Nanobody variants against a Rhizobiaceae Death on curing protein

Target, Death on curing protein: MPAEAIIKFNRQQVALTEENYALLFPEKLDGAIMRPQNSFYYDGNSDVVSLSVNLMLSVASAHAFEQGNKRTGFVSGYAFLLSNGYDIRADLLDSAYLGQAFTDLIKRVRTASEFEAILKANVFAV

Starting nanobody (VHH): QVQLVESGGGVVQPGRSLRLSCAASGFTGDFLGAGWYRQAPGKQRELVAFINWDGSTINYADSVKGRFTISRDNSKNTMYLQMNSLKPEDTAVYYCARRDFFPGSGFSVLAYWGQGTQVTVSS

Predicted structure:
Amino acid sequence: MPAEAIIKFNRQQVALTEENYALLFPEKLDGAIMRPQNSFYYDGNSDVVSLSVNLMLSVASAHAFEQGNKRTGFVSGYAFLLSNGYDIRADLLDSAYLGQAFTDLIKRVRTASEFEAILKANVFAV
Amino acid sequence: QVQLVESGGGVVQPGRSLRLSCAASGFTGDFLGAGWYRQAPGKQRELVAFINWDGSTINYADSVKGRFTISRDNSKNTMYLQMNSLKPEDTAVYYCARRDFFPGSGFSVLAYWGQGTQVTVSS
């Protein structure tokens, strides 16, 4: 996932809510992008859903942006799925359930494996 | 107010071509993904063609590969489906859909749907 795409996603997300855009810590964004790449490259992780969740968490937790870090993390992982030929069921995307599950993951109430299982049950090839 | 409007449907003979258009209005950014779906009478809606935000991923249903081409013109905020060598089995209502950022709050990415355009292929 290119940094330029993630920056664009943040700009769009914060514009929709009239929040201020600023990339405060570009080095933290670069580090967040490398974590799922390192999982693929060094750990042999080729599971697209697992890599998507890794990207979501890395970006959401890096706090590189002034606002919209959690939303940007989620959208970046979703865009990664799309780029790898998968989409998520529309009724799940439109519901509060997936957003709450991701929030629970960030708060460590839910494990990454549990969140991955939710996604795997609801993705389909495009 | 966001809106997707399909056009270009009609009645044609087998072997002919149609081009569907999906004009988007009211959206404030690029789509994350977009596609064409179709629903024949008594059948479930099925994916026909899909394209991601930068065009690096394009997928087709097996039944349309080599005959249909999805494309976009970002300057006109419009997506197209070129349908060549049409068969009676292609008869359906065709819908365009987009995956965009949800305006407002939350982590949602919404699927937006058009109203559909009828394509009928008969001799």

The site is mostly helical. The binder's CDR1 sits near target Lys8 and Phe9, its CDR2 covers target Leu82, Ser83 and Val126, and its CDR3 reaches target Leu16, Phe74, Tyr78 and Asp87. Numbering is sequential along each chain and follows no antibody scheme. All structures here are predicted, and every binding outcome is inferred from them without any measurement.

The first variant combines W53D in CDR2 with S105G in CDR3 and is predicted to weaken binding. Binder Trp53 lies against target Met1, Phe9, Ala79 and Ser83, while binder Ser105 has no steady partner. The variant cannot be placed reliably. A charged aspartate probably suits that largely nonpolar patch poorly, though the two effects are not separated.

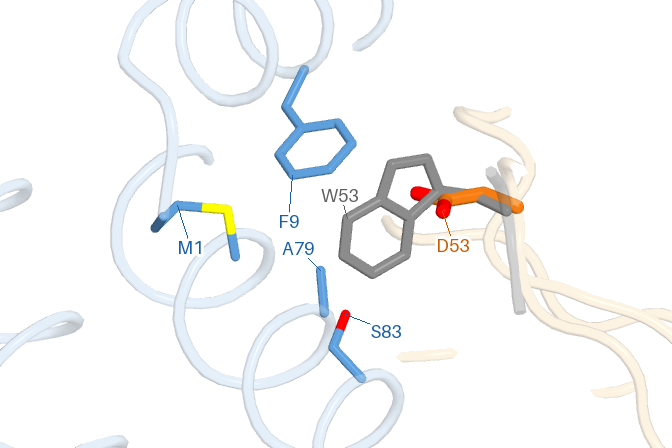
W53D overlaid on the earlier pose, with the old side chain gray, the new one orange, and target Met1, Phe9, Ala79 and Ser83 blue. Throughout, dashed lines are the polar contacts of just the one model drawn; the text counts only contacts that most of the models share.

R99L with S105T, both in CDR3, gives a predicted loss against the start. Binder Arg99 rests on target Tyr78 and forms a salt bridge with Asp87. Leucine cannot supply that charge, which is a plausible cause, but the new pose is uncertain and S105T may contribute.

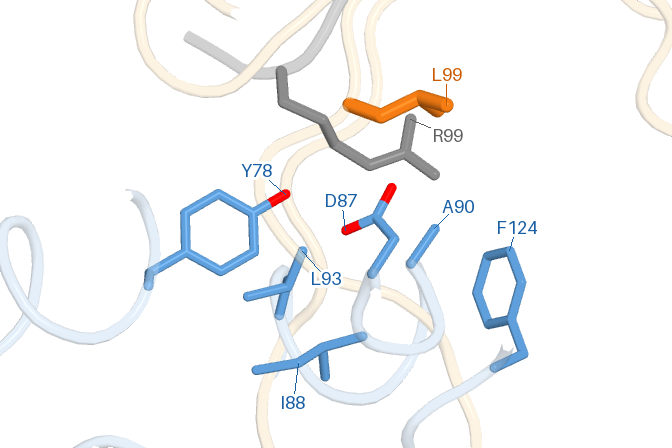
R99L overlaid on the earlier pose, near target Tyr78 and Asp87.

With F50N in CDR2 and F107W in CDR3, predicted binding is reduced. Binder Phe50 covers target Leu82 and Val126, and binder Phe107 meets target Lys70, Arg71, Phe74, Gly99 and Phe102. No dependable pose emerges. Asparagine may give up nonpolar contact, tryptophan may be too large, or both.

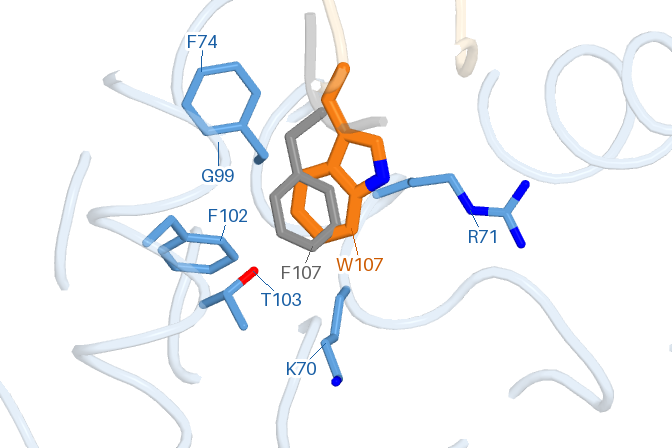
F107W among target Lys70, Arg71, Phe74 and Phe102.

F107L alone is predicted to strengthen binding and replaces the start as the best design so far. Leucine keeps target Phe74, Gly99 and Phe102, adds Leu98, and leaves the charged Lys70 and Arg71. The smaller side chain appears to fit the hydrophobic part of this pocket better. Elsewhere, binder Ser108 meets target Arg71, while binder Trp53 reaches target Ala5 and trades packing against Ser83 for a hydrogen bond.

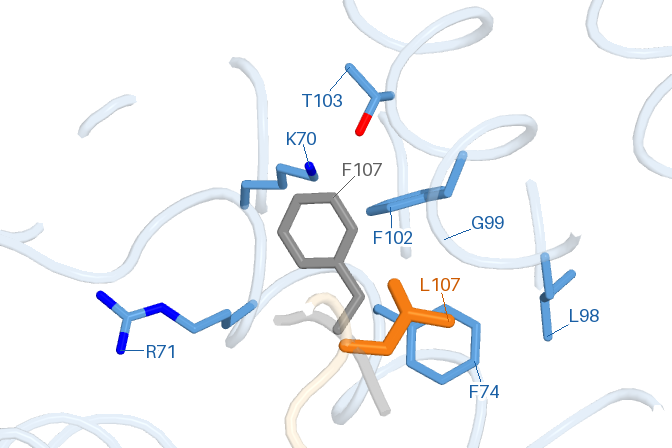
F107L with target Phe74, Leu98, Gly99 and Phe102.

N52Y in CDR2 brings a large predicted loss. Binder Asn52 hydrogen-bonds to target Ser83, and a tyrosine ring may not fit in its place, although the modelled complex is too uncertain to show this.

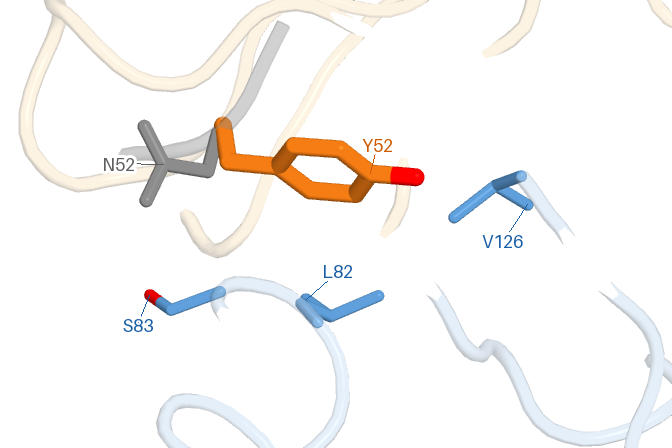
N52Y overlaid on the earlier pose, beside target Leu82, Ser83 and Val126.

W53R is predicted to weaken binding sharply. The tryptophan spans target Met1, Ala5, Phe9 and Ala79 and bonds to Ser83, whereas the arginine variant has no trustworthy placement. A flexible, charged chain is probably a poor substitute for a broad ring here.

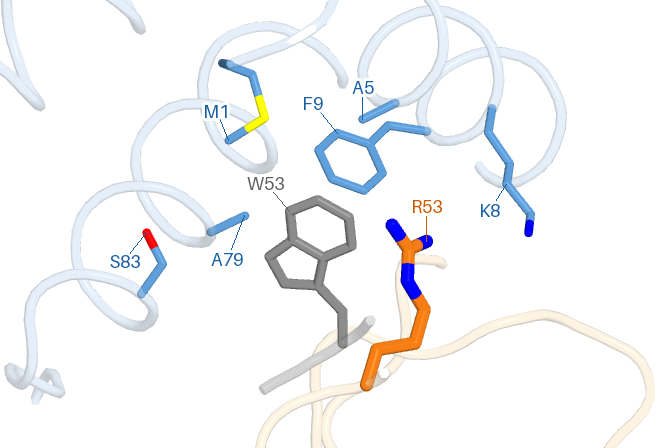
W53R near target Met1, Ala5, Phe9, Ala79 and Ser83.

The CDR3 pair P103S and V109P is far inferior by the score. Binder Pro103 touches target Leu16, and binder Val109 sits against target Phe74, Tyr78 and Leu93. The new contacts are unresolved. Removing one proline and adding another could reshape the loop and disturb both patches.

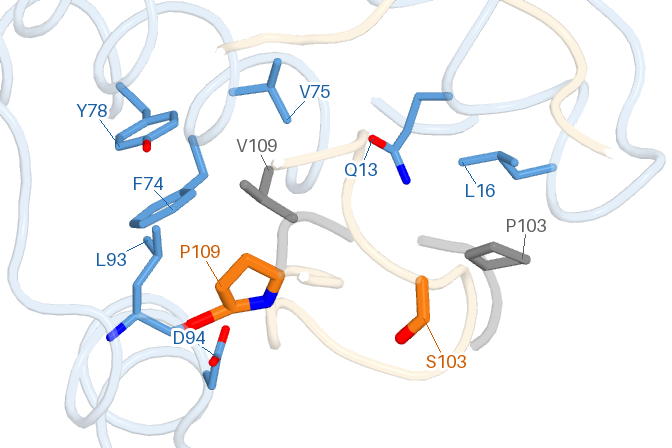
V109P and P103S with target Leu16, Phe74, Tyr78 and Leu93.

P103G by itself greatly reduces predicted binding, again without a reliable pose. Glycine lacks the ring that meets target Leu16 and loosens the backbone, so the proline may matter for packing, loop shape or both.

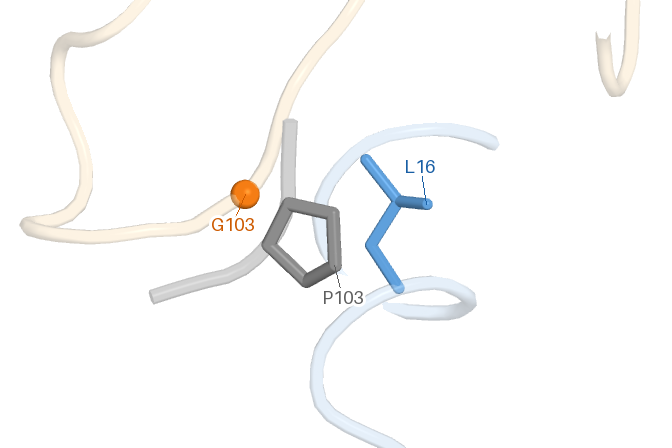
P103G beside target Leu16.

S108G in CDR3 yields a large predicted gain and is carried forward. The serine leans on target Arg71, whereas the glycine makes a backbone hydrogen bond to target Gln13. Here, glycine's freedom may let the main chain turn toward a polar partner. Binder Pro103 also picks up target Thr17. The gain comes even though binder Asp30 loses its salt bridge to target Lys8, and binder Trp53 its contacts with target Ala5 and Ser83.

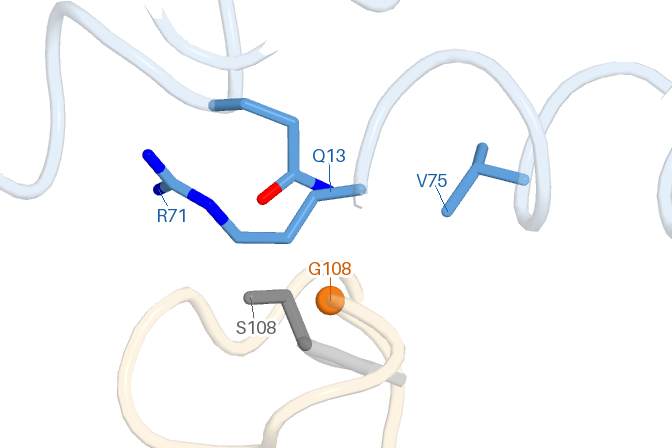
S108G with target Gln13, Arg71 and Val75.

Predicted binding falls steeply with D30Q in CDR1. In the best design so far, Asp30 only grazes target Gln12, while glutamine contacts target Phe9 and hydrogen-bonds to Gln12 and Gln13. These added contacts do not explain the loss. Removing a negative charge near target Lys8 may play a part.

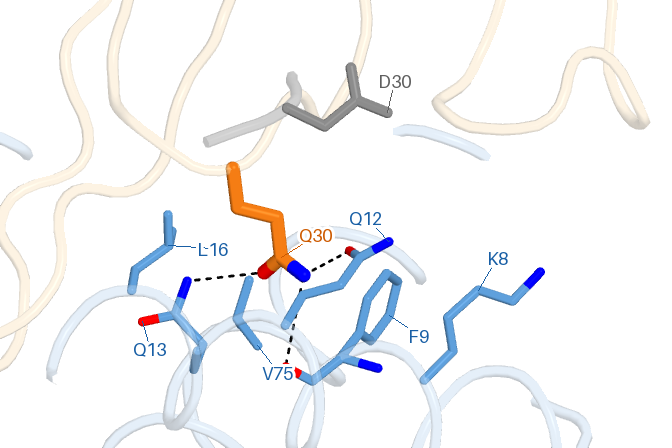
D30Q near target Lys8, Phe9, Gln12 and Gln13.

N52S in CDR2 together with L110S in CDR3 improves predicted binding, and both are kept. Binder residue 52 exchanges its hydrogen bond to target Ser83 for packing against Leu82. Binder Ser110 hydrogen-bonds to target Asp94, a charged residue that leucine merely rested against. Binder Trp53 regains target Ala5 and bonds to Ser83 and the Ala79 backbone, while binder Thr57 stops packing against target Ser83. A smaller residue 52 may let CDR2 settle, but neither mutation can be credited alone.

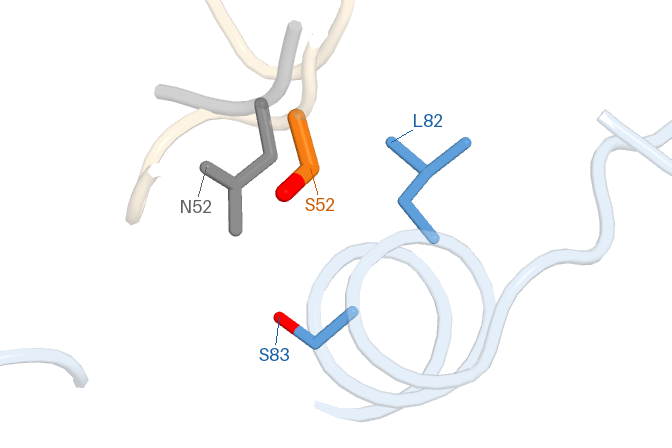
N52S beside target Leu82 and Ser83.

S56G in CDR2 leaves predicted binding essentially unchanged and is not adopted. The serine's hydrogen bond to the target Ser83 backbone gives way to a glancing contact. That bond seems dispensable, perhaps because neighboring binder residues also hold it.

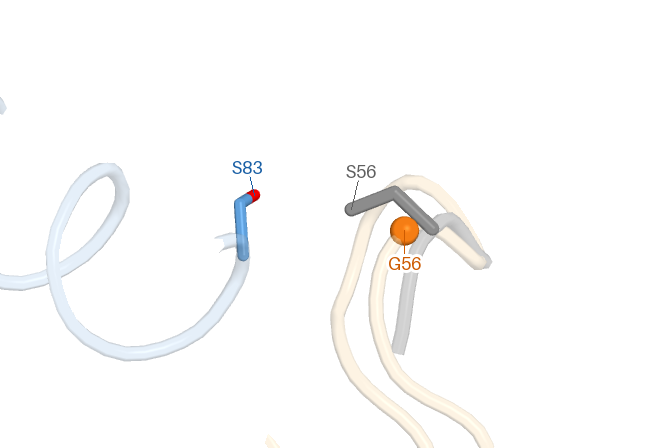
S56G beside target Ser83.

W53V is inferior by the score. Valine makes no lasting contact with the target patch that tryptophan covers. Binder Ser52 also loses target Leu82, and binder Asp54 and Ser56 lose their bonds to target Ser83. Hydrophobicity alone appears insufficient without the ring's reach and hydrogen-bond donor.

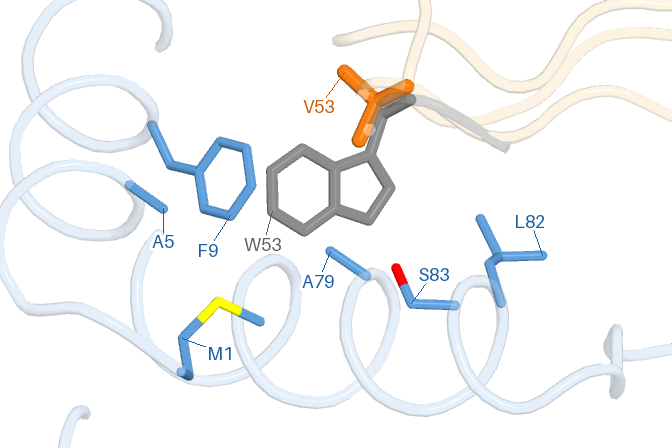
W53V with target Met1, Ala5, Phe9, Ala79 and Ser83.

F102S in the binder's CDR3 produces a predicted gain and joins the best design so far. Either side chain only brushes target Leu16. Binder Arg99 loses its packing against target Asp87, and binder Ser110 its bond to target Asp94, so the contacts do not account for the gain. A polar residue may simply suit this peripheral position.

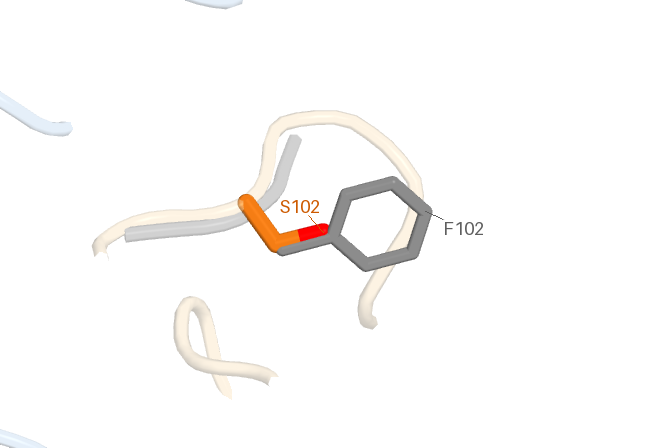
F102S in the binder, with no target residue close enough to draw.

Pairing S52L with T57I in CDR2 is predicted to weaken binding. Binder Thr57 hydrogen-bonds to the backbone of target Leu82, Ser83 and Gly85, whereas isoleucine only lies against Ser83. Binder Leu52 adds contact with target Ser83, and framework Tyr37 with target Phe124. However, binder Trp53 loses target Ala5 and its bond to Ala79, and binder Asp30 loses the salt bridge to target Lys8, which had returned. Lost hydrogen bonds or crowding at position 52 could be responsible.

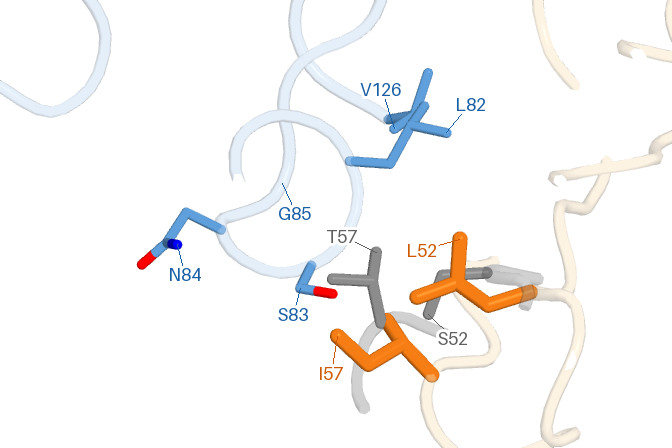
T57I and S52L with target Leu82, Ser83, Gly85 and Val126.

With L32Y in CDR1, predicted binding is about level, so leucine stays. Tyrosine retains target Phe9 and Val75, adds Tyr78 and hydrogen-bonds to Gln13, and binder Arg99 again packs against target Asp87. Meanwhile, binder Thr57 and Phe101 lose packing against target Gly85 and Val75, respectively. The changes may cancel out.

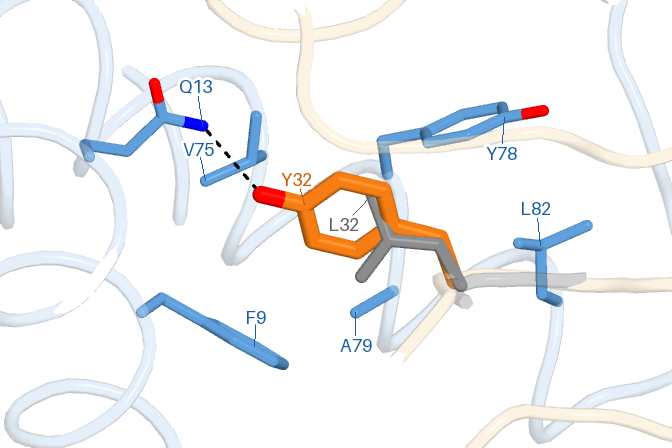
L32Y among target Phe9, Gln13, Val75 and Tyr78.

The best design overall carries N52S, F102S, F107L, S108G and L110S, and is predicted to bind far better than the start, with a confidently modelled interface.

Final sequence: QVQLVESGGGVVQPGRSLRLSCAASGFTGDFLGAGWYRQAPGKQRELVAFISWDGSTINYADSVKGRFTISRDNSKNTMYLQMNSLKPEDTAVYYCARRDFSPGSGLGVSAYWGQGTQVTVSS

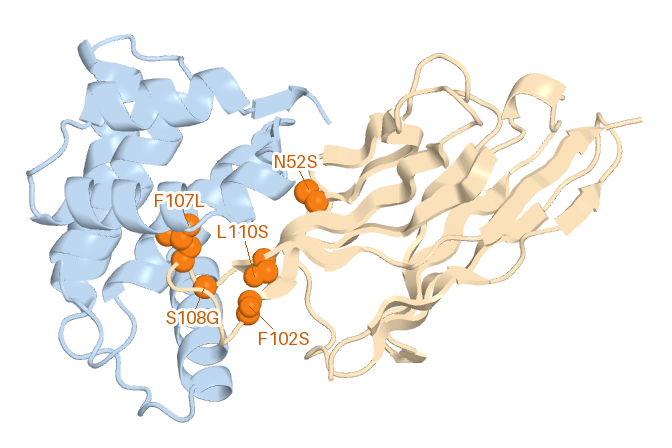
The final complex, with the target pale blue, the binder pale orange and the side chains that differ from the start as orange spheres.

Against this target, the predictions favor a CDR2 with tryptophan at 53 over target Met1, Ala5, Phe9 and Ala79, and a small residue at 52. On evidence from paired mutations only, they also favor binder Phe50 against target Leu82 and Val126, binder Thr57 bonding to the target backbone, and binder Arg99 opposite target Asp87. In CDR3 they favor leucine at 107 in the pocket by target Phe74 and Leu98, glycine at 108 for a backbone bond to target Gln13, proline at 103 by target Leu16, and serine over phenylalanine at 102. Binder Phe101 and Val109 supply further nonpolar contact around target Val75. In CDR1, aspartate is preferred at 30, while 32 accepts leucine or tyrosine.

The predictions argue against charged or short side chains at binder position 53, bulk at 52, and replacing Pro103. They also show that extra contacts alone are no assurance of a better design.